# Editing a nanobody against ribosomal silencing factor RsfS

The target, RsfS: MSDAEKLKDAAVAALEDYKAEDIRVLDVRDLTDVTDYMIVSNGTSSLHTRAVARNMVDDLKKLGHRPLNEEGDGESNDWVLVDYGDVIVHVMMKEARDFYDLEKFWGEDMQQLVKAARESQ

The starting nanobody, numbered sequentially along the chain: DVQLVESGGGLVQPGGSLRLSCAYSGSKRKVYVVDWYRQAPGKERELVAGIAGLISNVADSTNYADSVKGRFTISRDSAKNTVYLQMNSLKPEDTAVYYCNAKAFVYVSSYSYWGQGTQVTVSS

Predicted complex (target, then binder):
Amino acid sequence: MSDAEKLKDAAVAALEDYKAEDIRVLDVRDLTDVTDYMIVSNGTSSLHTRAVARNMVDDLKKLGHRPLNEEGDGESNDWVLVDYGDVIVHVMMKEARDFYDLEKFWGEDMQQLVKAARESQ
Amino acid sequence: DVQLVESGGGLVQPGGSLRLSCAYSGSKRKVYVVDWYRQAPGKERELVAGIAGLISNVADSTNYADSVKGRFTISRDSAKNTVYLQMNSLKPEDTAVYYCNAKAFVYVSSYSYWGQGTQVTVSS
């Protein structure tokens, strides 16, 4: 099991422990070189969304993983993004998750764009 | 902090077009998502279109409210740090102040930055 797969599994386990809803893993290795996996989930409130993300970060820190994105204490919790490099974790309010529809983009739209680009070569 | 400046608003007849611009600058923080919101008099601010291209090296993820799909197009010019909203087939119900919003993700929350807004009026 690769380091990226181990990190993905640890992130999912933490999200489950802290009751994030509808956790979906997107394997994007064939679609982009930015990351290997994207994990999308929702919290039940703004406070829960932030708490899930904080608790996951604390758990993964005990395993030696630290976020690459900037440290800070912003005011908005509608969409939290934790960037581990090989894994990007999204915890969102349901309304934001539905609007931005990352699952459609990475599960359908990017597949079509990559296919079209290969056919034009 | 991120500073956002909207431009391109104005008065236009129904069926007309406008192109809004949102230039963002002055931030040490990475901007991941840029959105357009609008607020008509007496109504709540609503999300109209969003572009999330900062985590993709192939294409921007773009999304639209149902009320504007097929008429509005969001795009960006990364060299100019500018996001555009092309608004075609404008209707009186599109009359609103349009606001640009930028999101920077820090690892357990986000910062949200707003422009001052630009007025769009669709009237015959």
């Amino acid at each position: 099991m690769s380091d990226a797969e181990k990190l993905k599994d640890a992130a999912v386990a933490a999200l489950e422990d802290y009751k994030a809803e509808d956790i979906r893993v997107l394997d994007v290795r064939d679609l982009t070189d930015v990351t290997d996996y994207m994990i999308v989930s929702n919290g039940t409130s703004s406070l829960h969304t932030r708490a899930v993300a904080r608790n996951m970060v604390d758990d993964l820190k005990k395993l030696g993983h630290r976020p690459l994105n900037e440290e800070g204490d912003g005011e908005s919790n509608d969409w939290v993004l934790v960037d581990y490099g090989d894994v990007i974790v999204h915890v969102m309010m349901k309304e934001a998750r539905d609007f931005y529809d990352l699952e459609k983009f990475w599960g359908e739209d990017m597949q079509q764009l990559v296919k079209a680009a290969r056919e034009s070569q | 902090d991120v500073q956002l400046v909207e431009s391109g608003g104005g008065l236009v007849q129904p069926g007309g077009s406008l192109r809004l611009s949102c230039a963002y600058s002055g931030s040490k923080r990475k901007v991941y998502v840029v959105d357009w919101y609008r607020q008509a008099p007496g109504k709540e601010r609503e999300l109209v279109a969003g572009i999330a291209g900062l985590i993709s090296n192939v294409a921007d993820s773009t999304n639209y409210a149902d009320s504007v799909k097929g008429r509005f197009t969001i795009s960006r010019d990364s060299a100019k740090n500018t996001v555009y909203l092309q608004m075609n087939s404008l209707k009186p119900e599109d009359t609103a102040v349009y606001y640009c919003n930028a999101k920077a993700f820090v690892y357990v929350s986000s910062y949200s930055y707003w422009g001052q807004g630009t007025q769009v009026t669709v009237s015959s």

All structures and binding effects here are computed predictions, not measurements.

## CDR3 and the target's helix and acidic loop

With V108L, the binder is expected to bind less tightly. This CDR3 valine rests against the target's helical R54, and the longer leucine reaches A53 too. Elsewhere, binder R29 loses its salt bridge to target E70, and binder V106 leaves E70 and E71. The extra bulk may shift the loop unfavorably here. The starting design remains the reference, the best so far, on which each variant is built.

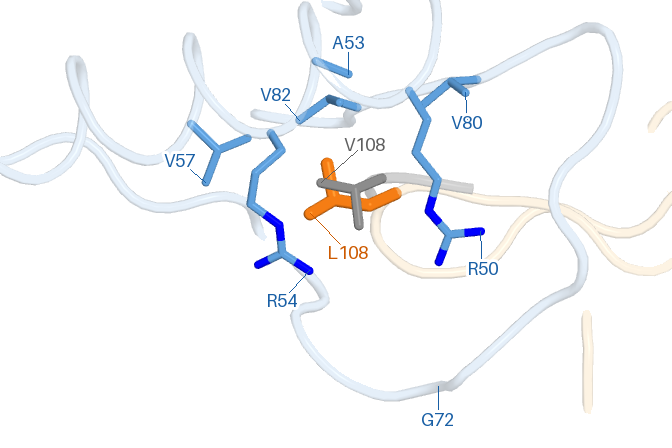
V108L near target A53 and R54, with the old side chain in gray, the new one in orange and target residues in blue. These views use one predicted model apiece and draw its polar contacts as dashes; the description keeps to bonds found in a majority of the models.

The F105E and Y107N variant shows far poorer predicted binding. In the reference, CDR3's F105 sits on the target's W79 and L81, while Y107 spans V57, P67 and N69 to E71. With both rings replaced by polar groups, no reliable placement on the target emerges. Lost hydrophobic surface is a plausible cause, though the edits cannot be judged separately. Neither is kept.

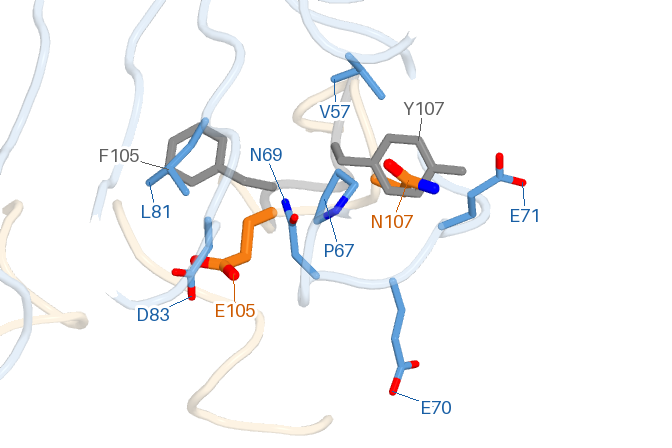
F105E and Y107N, with target V57, P67, E70 and L81.

## CDR2 and CDR3 across the target's helices and loop

A52I with V58I: a better binder, by prediction. In CDR2, A52 has no consistent partner, whereas isoleucine reaches the target's W79 and Y100. Binder position 58 trades target M110 for V114, and binder I55 picks up target F105. Larger aliphatic side chains probably fill this hydrophobic surface better, although the credit belongs to the pair. Both edits enter the reference.

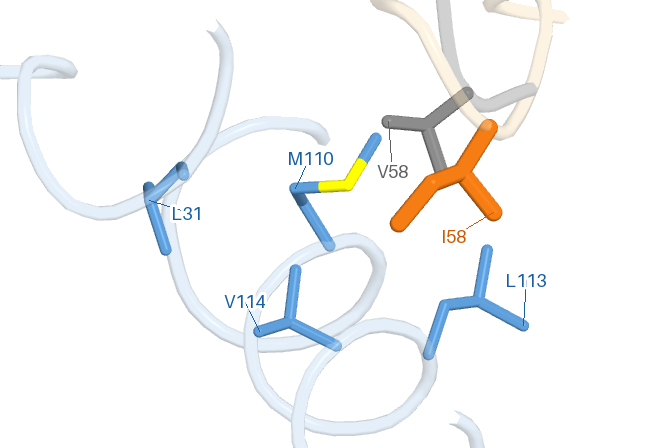
V58I beside target M110, L113 and V114.

If the binder is edited by V106R, it is predicted to hold the target about as strongly. Like valine, this CDR3 arginine lies along target E70, E71 and G72, and it adds a salt bridge to E70. Binder Y111 gains a hydrogen bond to target D73, while binder S110 loses a backbone bond to E75. These changes may cancel, and exposed salt bridges often contribute little. Valine stays.

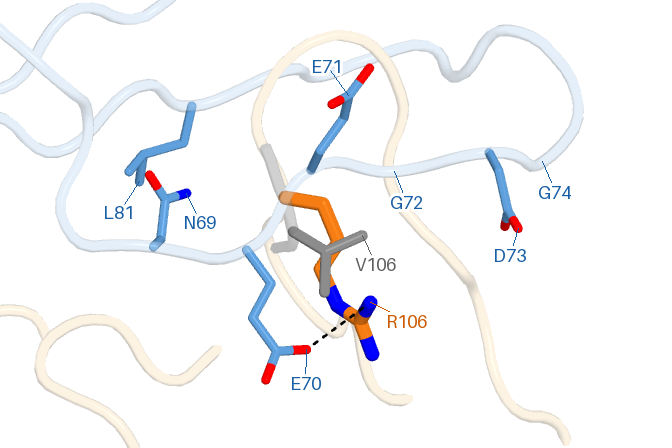
V106R alongside target E70, E71 and G72.

As far as modelled binding goes, S56P is detrimental. The CDR2 serine touches target W106 and M110, but proline finds no lasting partner. Binder I55 moves from target F105 to V34, and binder I58 leaves V114. Proline restricts the backbone and may bend CDR2 away from the target's helices. The edit is dropped.

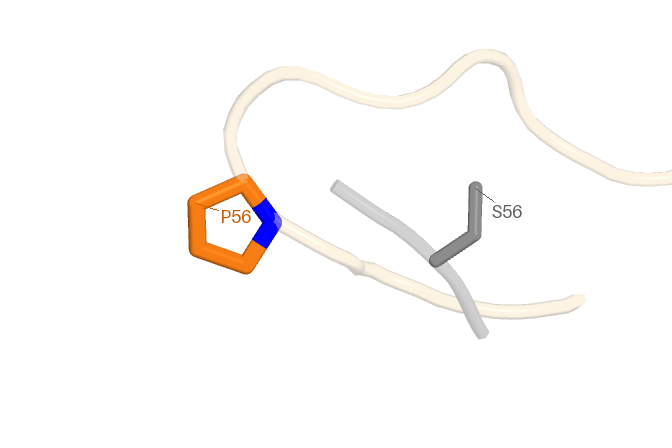
S56P, with the old binder overlaid on the new pose and no target residue close enough to draw.

The A59W variant's engagement with the target likely fades. This CDR2 alanine only grazes target F105, M110 and L113, and tryptophan settles against the latter two. However, binder I55 and I58 lose target F105 and V114, respectively. The large ring suits the hydrophobic patch chemically but may displace its neighbors. The reference is unchanged.

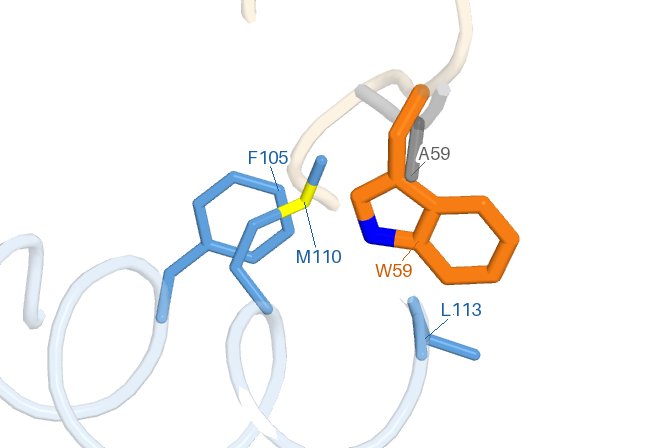
A59W beside target F105, M110 and L113.

## Small residues in CDR2 and CDR3

With G50N and S110F, the binder is expected to bind far less tightly. CDR2's G50 just brushes target F99. CDR3's S110 pairs its backbone with target E75 and S76 and makes a further hydrogen bond to S76. The variant yields no trustworthy model of the complex. Either enlargement could crowd a close fit, and neither is carried forward.

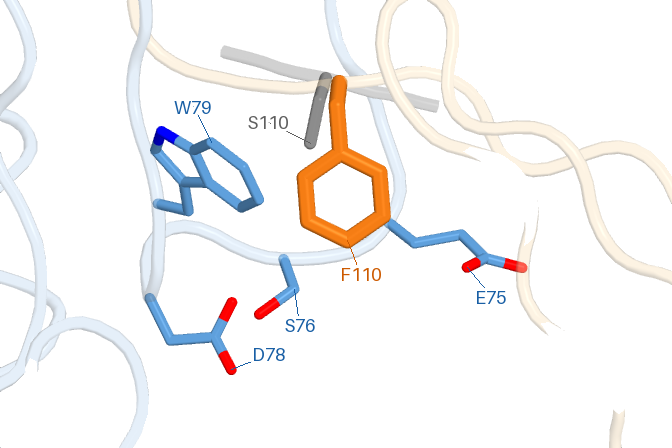
S110F near target E75, S76 and W79.

The S109Q variant shows much poorer computed binding. The CDR3 serine nestles against target G74 and hydrogen bonds to its backbone, whereas glutamine merely skims V80. Binder Y107 also loses hydrogen bonds to target E70 and E71, and binder I58 leaves V114. A short hydroxyl side chain seems to fit this loop in a way that a longer polar one cannot. Serine stays.

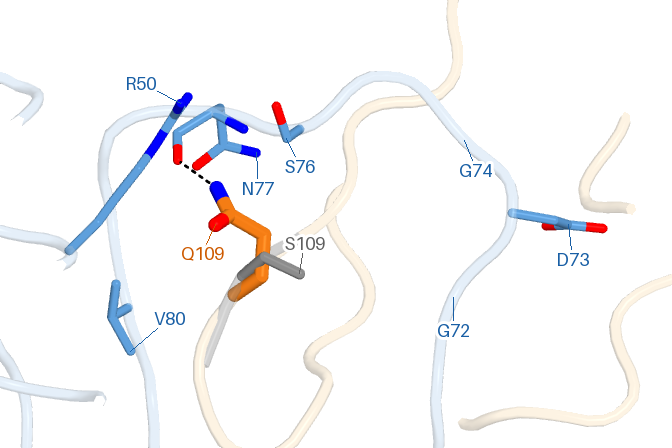
S109Q with target G74, S76 and V80.

## The CDRs around the target's aromatic patch and acidic loop

V33H with I55V: a far worse binder in the prediction. Histidine at CDR1 position 33 keeps valine's partners, target W79 and Y100. In CDR2, shortening I55 retains target W106 but gives up F105. Such modest contact changes hardly explain the drop. Burying a polar histidine between aromatic rings could be costly, but neither edit is isolated. Both are discarded.

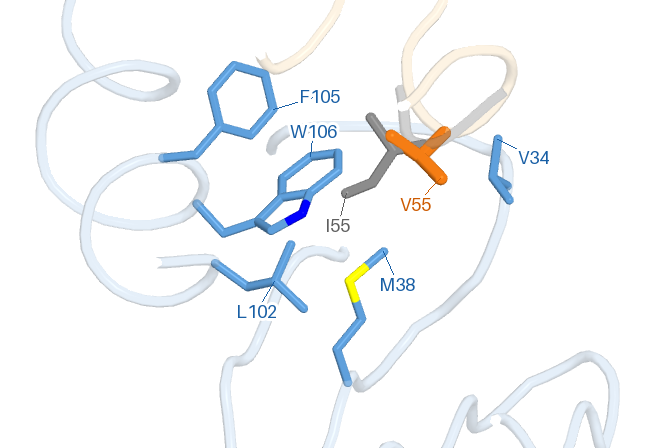
I55V near target F105 and W106.

If the binder takes I55Q and S109K, it is predicted to bind far less strongly. Glutamine gives up the hold of CDR2's I55 on target F105 and W106. Lysine loses the serine's bond to target G74 and only glances off the loop, despite the acidic residues there. Binder R29, I58 and V106 lose contacts too. The result echoes S109Q, suggesting that length at 109 is a problem, though I55Q may contribute. The reference stands.

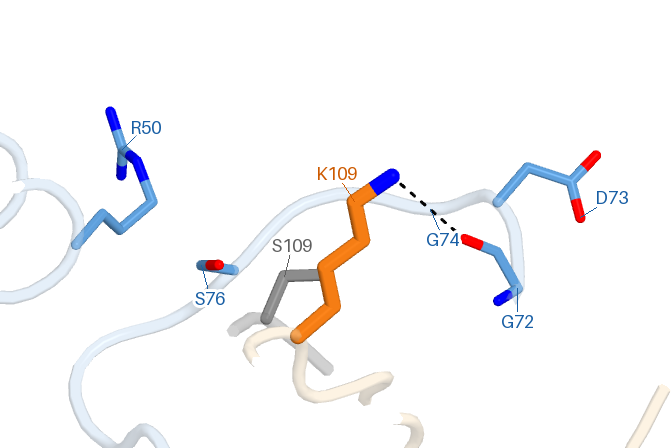
S109K among target G72, D73, G74 and S76.

For modelled binding, F105Y with V106N is strongly detrimental. The CDR3 tyrosine keeps target L81 and hydrogen bonds to D83, but loses phenylalanine's contacts with W79 and N69. Asparagine bonds to the backbone of target E70 and E71 while giving up G72. Binder Y32 moves onto target W79, and binder R29, I55 and Y107 each lose an interaction. The new polar bonds apparently fail to repay this rearrangement, and both edits are set aside.

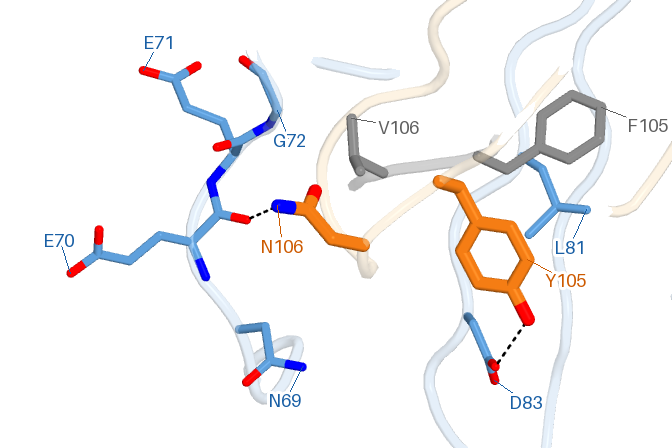
F105Y and V106N near target E70, E71, L81 and D83, with the old binder overlaid on the new pose.

## CDR1 and CDR3 at the target's Y100 and acidic loop

The D35E variant's engagement with the target likely remains steady. Both acids at this CDR1 position lie against target Y100 and hydrogen bond to it, although binder V33 now loses touch with that tyrosine. The carboxylate seems to matter more than its reach. The reference keeps aspartate.

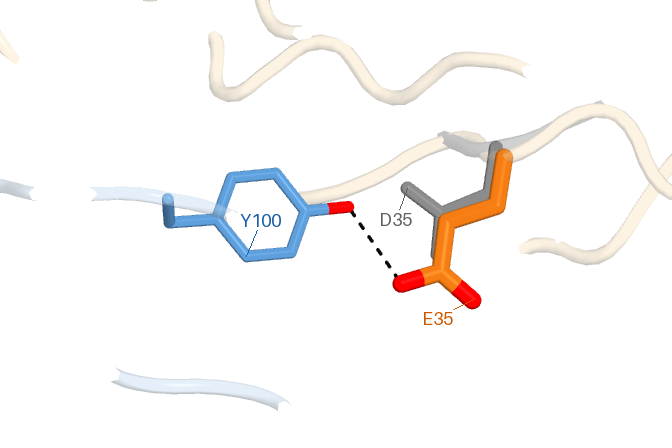
D35E next to target Y100.

With Y111T, the binder is expected to bind more tightly. The CDR3 tyrosine covers target D73 and G74 and bonds to the D73 backbone, while threonine has only light contact with G74 and E75. Farther away, binder K30 gains target V34 and a salt bridge to D83, while binder Y32 leaves L81 and binder I55 leaves F105 and W106. Local contacts do not explain the gain; removing the ring may let the binder settle differently. Y111T joins the reference.

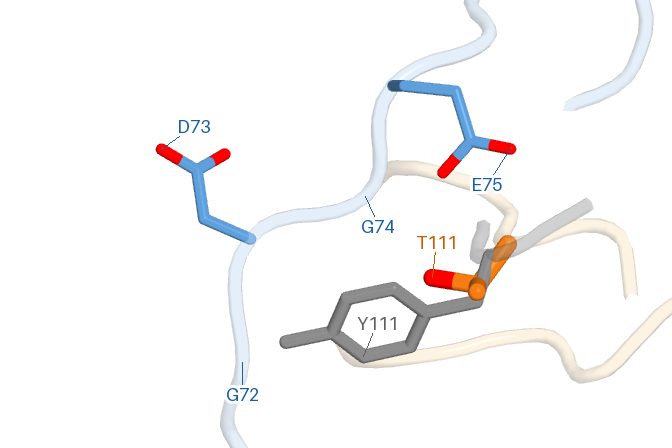
Y111T beside target D73, G74 and E75.

## The binder loops on the target's helices and strands

The R29Y and V108L variant shows essentially unchanged predicted binding. In CDR1, tyrosine gives up arginine's salt bridge to target E70 and finds no regular partner. Leucine keeps target A53 and R54, loses V57 and adds a backbone hydrogen bond to R50. Binder K30, L54 and K103 gain contacts, while binder I58 and Y107 lose some. Gains and losses may balance, and the pair is not adopted.

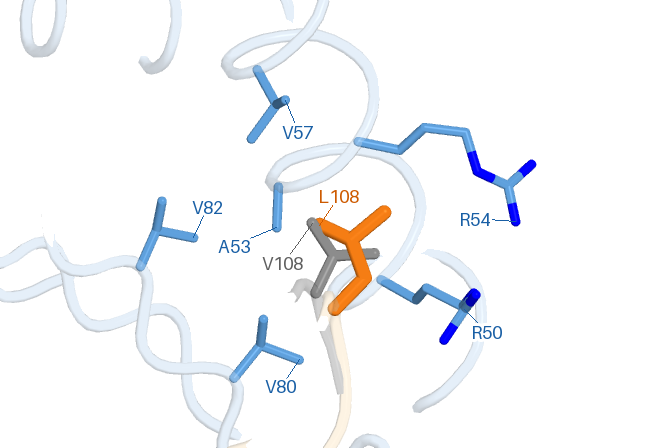
V108L with target R50, A53, R54 and V57.

I52F: a much worse binder, as modelled. CDR2's isoleucine sits against target W79 and Y100. Phenylalanine keeps W79 but swaps Y100 for H90 and L102, and hydrogen bonds from binder N57 to target T32 and binder K103 to target Y100 disappear. The rigid ring is probably too bulky for this site. Isoleucine stays.

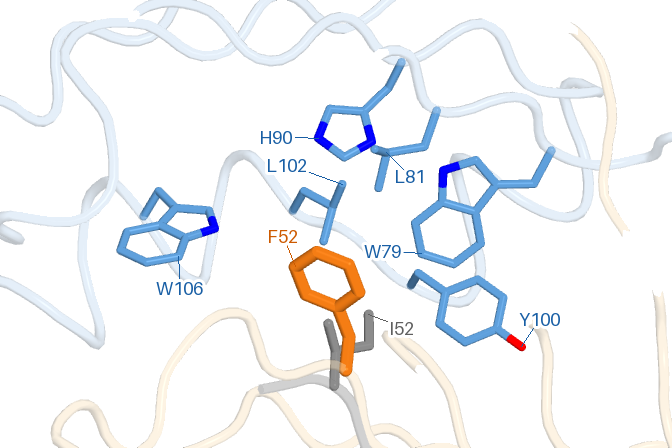
I52F among target W79, H90, Y100 and L102.

If the current reference is edited by V108L alone, it is predicted to bind more strongly. Leucine again keeps target A53 and R54, releases V57 and bonds through its backbone to R50. Binder Y107 shifts its backbone pairing from target E70 to E71, leaves P67 and gains packing against E70. The edit is kept.

The same edit hurt the starting design, where the R50 bond did not form, so its value seems to depend on the pose that the intervening edits allow. The comparison also suggests that R29Y cancelled its benefit. Contacts do not show why, since position 29 loses its salt bridge in both cases.

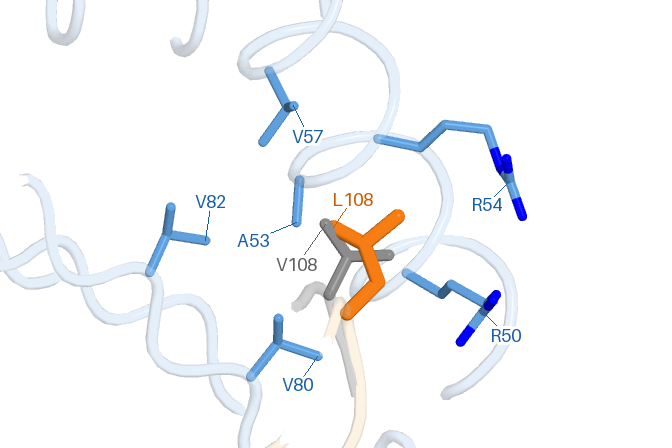
V108L against target R50, A53 and R54.

## The whole interface

The best design carries A52I, V58I, Y111T and V108L. It is predicted to bind far better than the start, with a confidently modelled interface.

Its sequence: DVQLVESGGGLVQPGGSLRLSCAYSGSKRKVYVVDWYRQAPGKERELVAGIIGLISNIADSTNYADSVKGRFTISRDSAKNTVYLQMNSLKPEDTAVYYCNAKAFVYLSSTSYWGQGTQVTVSS

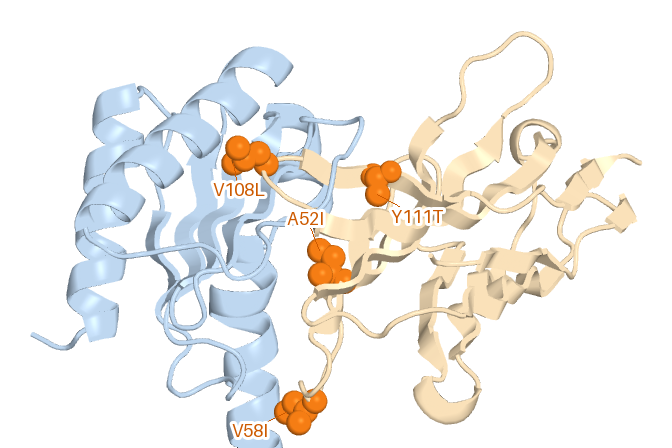
The final complex, with the target in pale blue, the binder in pale orange and the changed side chains as orange spheres.

The predictions favor hydrophobic cover for the target's W79, L81 and Y100, supplied by binder V33, I52 and F105, plus an acid at binder position 35 to bond with Y100. Binder L47 and N63 rest on target F99, and binder I58 meets M110. Medium aliphatic side chains suit CDR2, whereas phenylalanine at 52, proline at 56 and tryptophan at 59 are disfavored.

Along the target's E70 to S76 loop, the models favor backbone hydrogen bonds, with binder Y107, serines at 109 and 110, and threonine at 111. Avoid long side chains at 109, and expect little from an added positive charge at 106. Paired edits that made binder 105 and 106, or 105 and 107, more polar fared badly. Leucine at 108 suits the target's R50 to R54 helix, but its predicted benefit appears only with the other retained edits in place.